Client: What surface does this minibinder cover on its target, a Roseobacteraceae protein of the polyketide cyclase / dehydrase and lipid transport family?

Target: MKFSTREDISAPIDSVWETVTDFRSFERRALRNGIEVTRKADDQAGLGAGWTLRFSFRGSQRTLETEVTGCEPPNNMEFSGHVGGLDTVFTVELVALSQSVTRVMISLEVKPATLPARIMIQTAKLAKGKLDKRFRTQVGKYIKQIASA

Starting binder: RKKSVDYSFDPLYFLIYYLLKDDDEDEIEEEEDEAILNQFEKFTDAGKKIFNNPNLTEEEKEEKAEKERDKLEEKLKEIEEEFEERRRRRRRRR

Computed backbone of the complex, before any changes:
Amino acid sequence: MKFSTREDISAPIDSVWETVTDFRSFERRALRNGIEVTRKADDQAGLGAGWTLRFSFRGSQRTLETEVTGCEPPNNMEFSGHVGGLDTVFTVELVALSQSVTRVMISLEVKPATLPARIMIQTAKLAKGKLDKRFRTQVGKYIKQIASA
Amino acid sequence: RKKSVDYSFDPLYFLIYYLLKDDDEDEIEEEEDEAILNQFEKFTDAGKKIFNNPNLTEEEKEEKAEKERDKLEEKLKEIEEEFEERRRRRRRRR
Repeated sequence: MKFSTREDISAPIDSVWETVTDFRSFERRALRNGIEVTRKADDQAGLGAGWTLRFSFRGSQRTLETEVTGCEPPNNMEFSGHVGGLDTVFTVELVALSQSVTRVMISLEVKPATLPARIMIQTAKLAKGKLDKRFRTQVGKYIKQIASA
Repeated sequence: RKKSVDYSFDPLYFLIYYLLKDDDEDEIEEEEDEAILNQFEKFTDAGKKIFNNPNLTEEEKEEKAEKERDKLEEKLKEIEEEFEERRRRRRRRR
């Protein structure tokens, strides 16, 4: 199951890339949402950077393991993740439309690794249209924050 | 540490929660999203009970989960109809 969005923002591609690879900002956002963040290696800035995210949700602790599995500056960053019975791929792609305008394309793919996860994905498709809209809204907020950094 | 390896329902429910739970500019849309989120919560809870029941075969788990999904689908249709009517009434008041 895949979600995607695209926004064109008034910022040079190298500036956008620096913001997207500012993993300290990512970590601060997670902490504001009550997520405990443990970084694999503090000085990793690209390929091989990784995190363990721990959070309480509905009375149980959950753990997301994620890492950078693709990095092609200034155009492409890929994060792979594992949480419970789900495998995830989160992709950020940047295209310079001009010296001052960057197209930001963000996608999230979720794949089941277990029968319950497969059932839940099939069930979530019943609301795919609403979830797509909300993905575009929420991720669009993040993209616009990049332009104001 | 083996805390909850069978909670495969929770990660996707967490994504759904995060997408739907945020503040919205439109009060009707926010209420609709909350109603949808509540239904996914109920499905997730039912799914956990089904899959944590040691007396069920894998086939029985799938069958019971499908019945719960059918309930959810019906509730989602009711929610859609209710909130479309509320949006139509709002437009007529203009």

Consultant: A largely hydrophobic one, including the target's Phe57, Leu86, Met120 and Leu131, bordered by positive Arg58, Arg62, Lys130 and Arg134. All structures and outcomes here are computed, not measured.

Client: For the first step, do Tyr7→Glu and Phe14→Leu impair binding?

Consultant: No, predicted binding is about the same. In the binder's first helix, Glu7 gives up tyrosine's contact with target Ser60, while Leu14 still meets target Phe55 and Phe57, suggesting that a ring is unnecessary there. Neither mutation is kept.

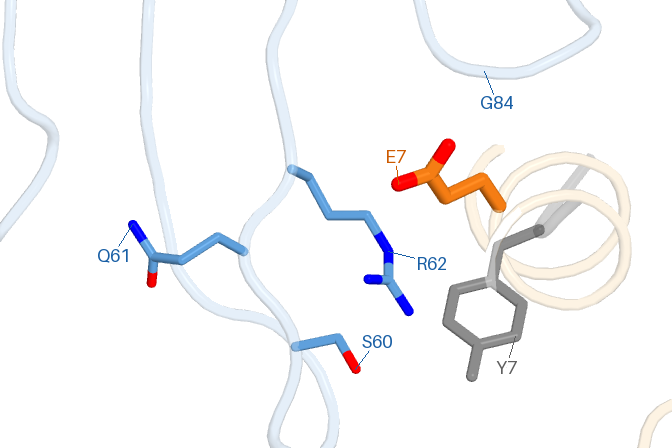
Tyr7→Glu near target Ser60, Arg62 and Gly84, with the old side chain gray, the new orange and target residues blue. The close-ups each come from a single predicted structure, whose polar contacts are dashed; the description keeps to bonds found in a majority of the models.

Client: Suppose Tyr13→Val and Ile16→Val were present. Would the binder be poorer?

Consultant: Yes, far poorer in the predictions. Val13 keeps target Phe57 but loses Arg58, and Val16 only grazes target Leu131, where isoleucine packs. Valine may be too short at one or both of these first-helix sites.

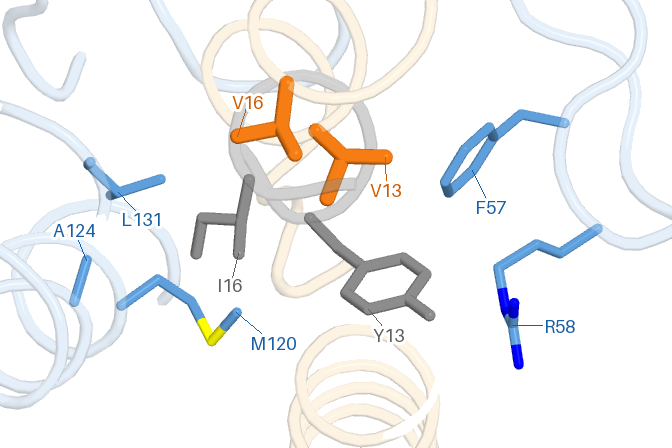
Tyr13→Val and Ile16→Val with target Phe57, Arg58 and Leu131.

Client: Say what Asp10→Glu and Tyr17→Leu do to the interaction.

Consultant: They are predicted to loosen it. Glu10 retains the salt bridge to target Arg62, but position 17 leaves target Phe57 for Arg134 as the binder shifts. The longer acid or the missing ring could unsettle the first helix.

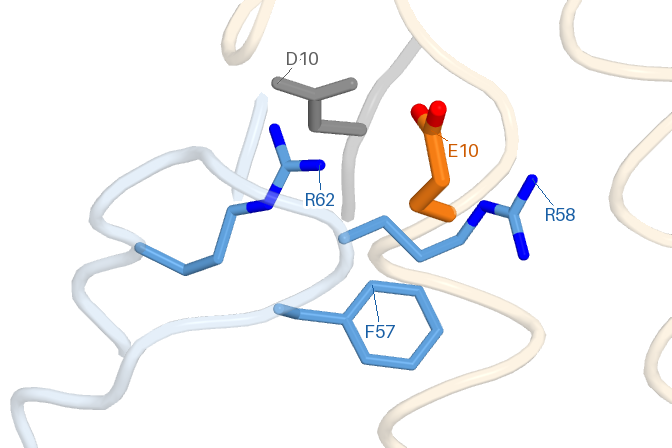
Asp10→Glu with target Phe57, Arg58 and Arg62.

Client: Do Ile16→Glu, Leu20→Phe and Phe40→Leu impair binding?

Consultant: Yes, predicted binding suffers greatly. The binder cannot be placed reliably, so its new contacts are unknown. Originally, its Ile16 and Leu20 share target Leu131, and its second-helix Phe40 covers target Thr123, Ala124 and Ala127. Burying a charge is one plausible cost.

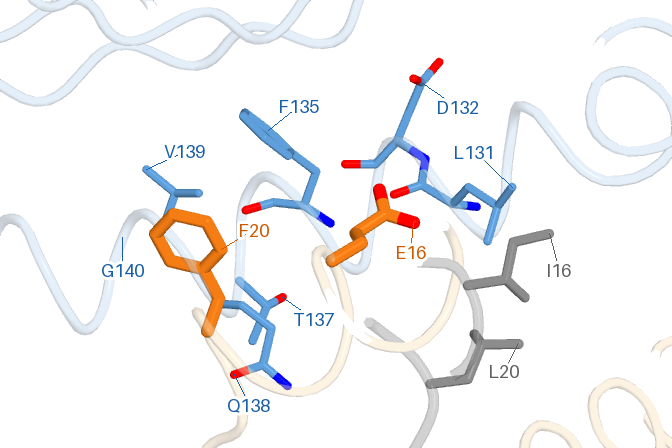
Leu20→Phe and Ile16→Glu, overlaid on the earlier pose, with target Leu131, Phe135 and Gln138.

Client: With Phe9→Lys, Leu19→Phe and Ile36→Phe, would it be a poorer binder?

Consultant: Yes, a much poorer one is expected. Binder Phe9 lies against target Pro116, Ile119 and Met120, a nonpolar patch probably unsuited to lysine, which only brushes Met120. The binder moves, taking position 19 from target Leu131, Arg134 and Phe135 to Phe55 and Leu64. Phe36 adds target Ala127.

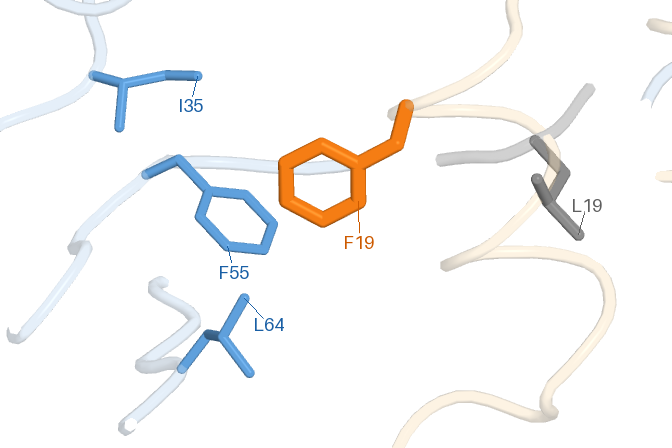
Leu19→Phe with target Ile35, Phe55 and Leu64, the old binder overlaid on the new pose.

Client: What do Asp10→Glu and Glu29→Ile do to the interaction?

Consultant: They loosen the modelled interaction sharply. Glu10 trades its salt bridge with target Arg62 for contact with Phe57, and the pose changes. In the second helix, uncharged Ile29 cannot replace glutamate's pairing with target Lys130 and Lys133.

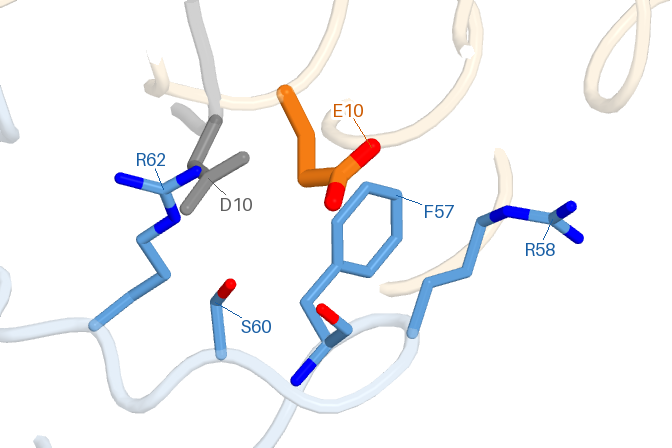
Asp10→Glu with target Phe57, Arg58, Ser60 and Arg62.

Client: Do Glu41→Gln and Phe43→Ser impair binding?

Consultant: Yes, severely by prediction, and no dependable arrangement emerges. The second helix gives up the charge that pairs with target Arg58 and the ring resting on target Met120 and Thr123. Either loss could matter.

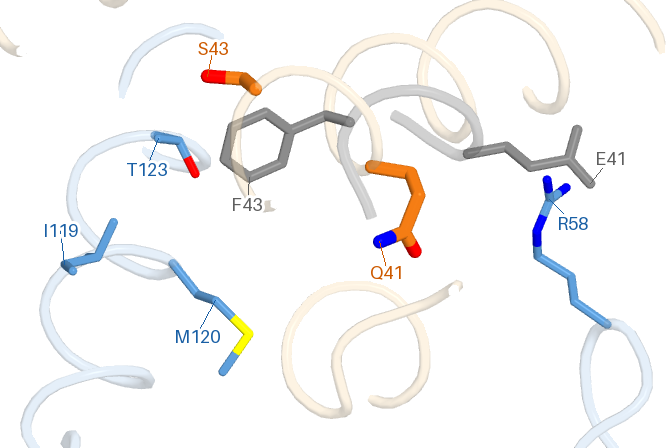
Phe43→Ser and Glu41→Gln with target Arg58, Met120 and Thr123.

Client: Suppose it carried Asp23→Glu, Asp33→Glu and Phe51→Tyr. Would it bind more poorly?

Consultant: Yes, computed binding is far poorer. In the second helix, Glu33 keeps the bridge to target Arg134 but loses Lys130, while Tyr51 keeps target Ile119 but loses Leu115 and Pro116. Binder loop position 23 hardly engages either way. Even conservative mutations can apparently spoil the fit.

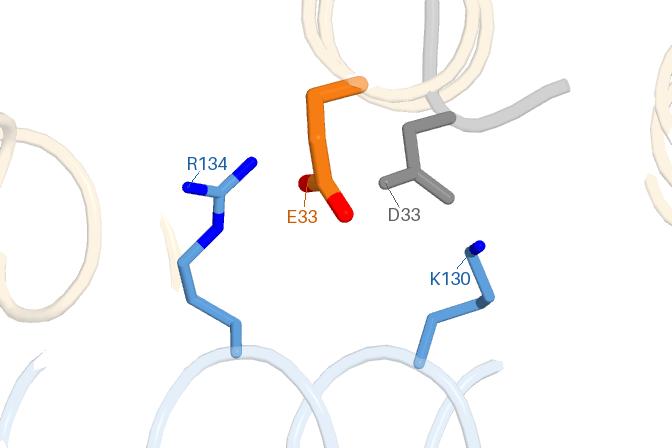
Asp33→Glu with target Lys130 and Arg134.

Client: Tell me what Tyr7→Arg and Leu12→Gly do to the interaction.

Consultant: They are expected to weaken it greatly. Arg7 loses target Ser60 and finds no stable partner. Binder Leu12 nestles among target Met1, Met120 and Ile121, whereas glycine merely skims Leu86 and Met120, probably leaving a cavity and a floppier helix.

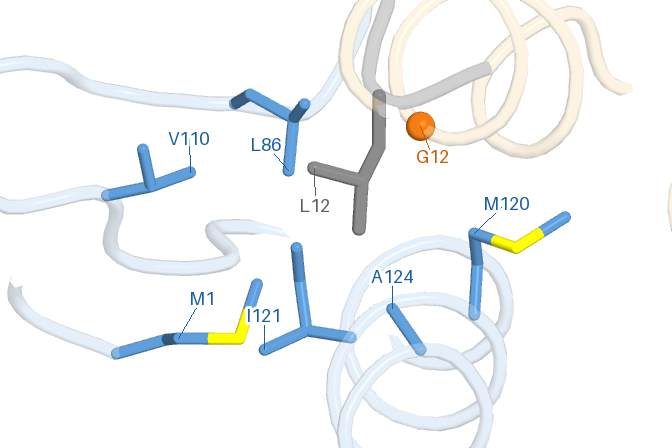
Leu12→Gly with target Met1, Leu86, Met120 and Ile121.

Client: Do Ser8→Thr, Phe9→Pro and Asp22→Phe harm binding?

Consultant: Yes, predicted binding falls steeply. The binder repositions, with position 8 moving from target Pro116 to Arg62. Pro9 retains only target Met120 and may distort the helix. In the loop, Phe22 touches target Lys141 and Tyr142 but forfeits aspartate's salt bridge to that lysine.

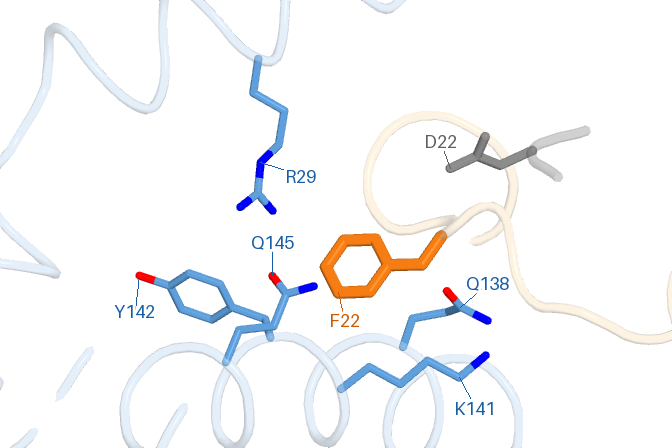
Asp22→Phe with target Gln138, Lys141 and Tyr142, the old binder overlaid on the new pose.

Client: Would Leu19→Phe, Asp22→Gln and Phe40→Leu make a poorer binder?

Consultant: Yes, far poorer as modelled. In a shifted pose, Phe19 loses leucine's hold on the target, perhaps through bulk. Gln22 swaps the bridge to target Lys141 for a hydrogen bond to Gln145, and Leu40 scarcely reaches target Thr123. The starting binder remains the best design so far.

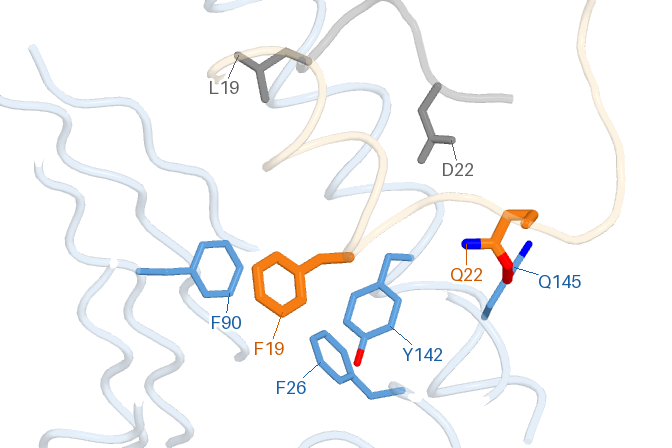
Leu19→Phe and Asp22→Gln with target Phe26, Phe90, Tyr142 and Gln145, the old binder overlaid on the new pose.

Client: Say what Tyr7→Glu, Ser8→Gly and Thr44→Val do to the interaction.

Consultant: They are predicted to tighten it. Where binder Ser8 touches target Pro116, glycine makes a backbone-to-backbone hydrogen bond with target Ala117. Second-helix Val44 replaces a hydroxyl with a methyl and settles against target Met120, which threonine hardly reaches. Glu7 only brushes target Gly84 and Gly85. The new bond and packing may both help, though neither is isolated. All three mutations carry forward.

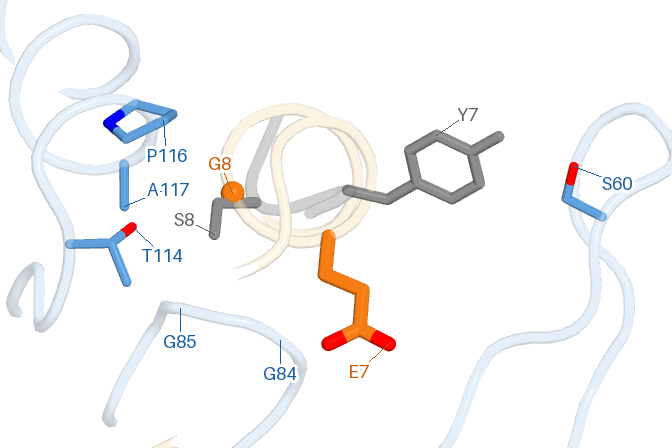
Ser8→Gly and Tyr7→Glu with target Gly84, Pro116 and Ala117.

Client: Do Pro11→Ser and Phe14→Leu impair binding of the best design so far?

Consultant: No, predicted binding improves. Ser11 preserves proline's packing against target Val83 and Leu86 and adds hydrogen bonds to the backbone of Val83 and Gly84, which proline cannot donate. Leu14 keeps target Phe55 and Phe57. Those bonds are a plausible explanation, but serine is not tested alone. Both mutations are kept.

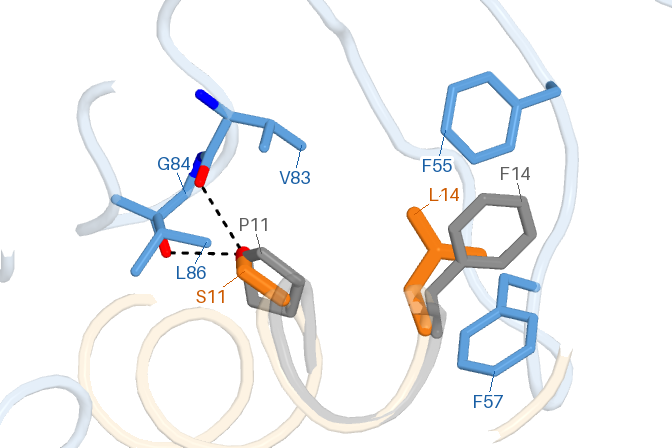
Pro11→Ser and Phe14→Leu with target Phe55, Phe57, Val83 and Gly84.

Client: Suppose Leu12→Val, Glu66→Tyr and Glu73→Lys were added. Would the binder be poorer?

Consultant: No, it is expected to be about as good. Val12 loses target Met1, keeps Met120 and Ile121, and gains Leu86 and Ala117, so a smaller hydrophobe seems adequate. In the third helix, Tyr66 just grazes target Gln122, and position 73 meets target Leu126 with either charge. This step is not adopted.

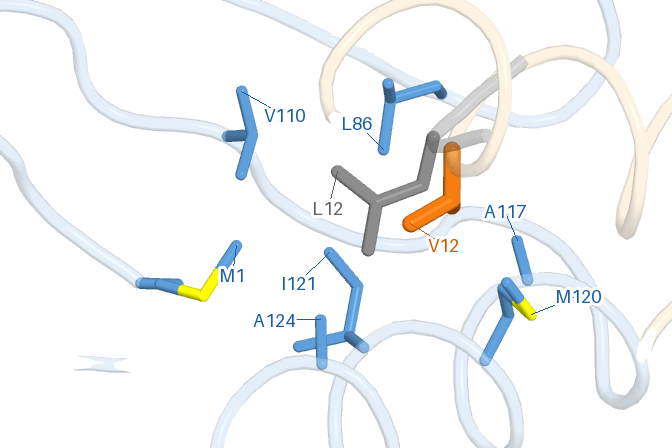
Leu12→Val with target Leu86, Ala117, Met120 and Ile121.

Client: What do Phe9→Leu and Glu29→Met do to the interaction?

Consultant: They loosen it greatly in the predictions. Leu9 keeps target Pro116 but loses Met120, and neutral Met29 drops the bridges to target Lys130 and Lys133. Binder Ser11 also loses its bond to target Gly84. Either mutation could be responsible, and neither is kept.

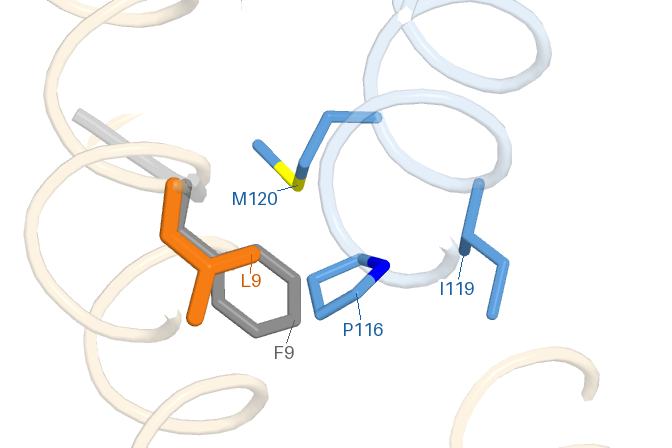
Phe9→Leu with target Pro116, Ile119 and Met120.

Client: Which design is best overall?

Consultant: The one with Tyr7→Glu, Ser8→Gly, Pro11→Ser, Phe14→Leu and Thr44→Val. It has a confidently modelled interface and is predicted to bind better than the starting binder.

Final binder: RKKSVDEGFDSLYLLIYYLLKDDDEDEIEEEEDEAILNQFEKFVDAGKKIFNNPNLTEEEKEEKAEKERDKLEEKLKEIEEEFEERRRRRRRRR

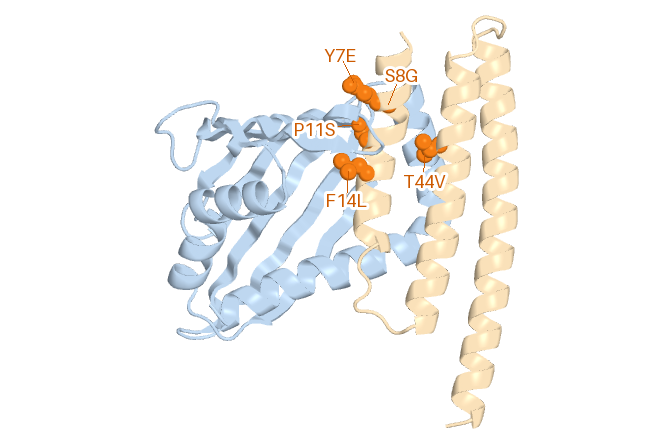
The final complex, with the target pale blue, the binder pale orange and changed side chains as orange spheres.

Client: What does this target want from a binder?

Consultant: The predictions favor a hydrophobic face on the binder's first helix: rings at 9, 13 and 17, leucine or valine at 12, leucine or phenylalanine at 14, and aliphatic Ile16, Leu19 and Leu20. Small Gly8 and Ser11 bond to the target's backbone. The binder's second helix adds nonpolar Phe40, Phe43, Val44 and Phe51, while its acids Asp10, Asp22, Glu29, Asp33 and Glu41 meet the positive border.

They disfavor charging or hollowing out the hydrophobic face, putting phenylalanine at 19, and neutralizing or lengthening those acids. Since every step combines mutations, each single-position preference remains an inference.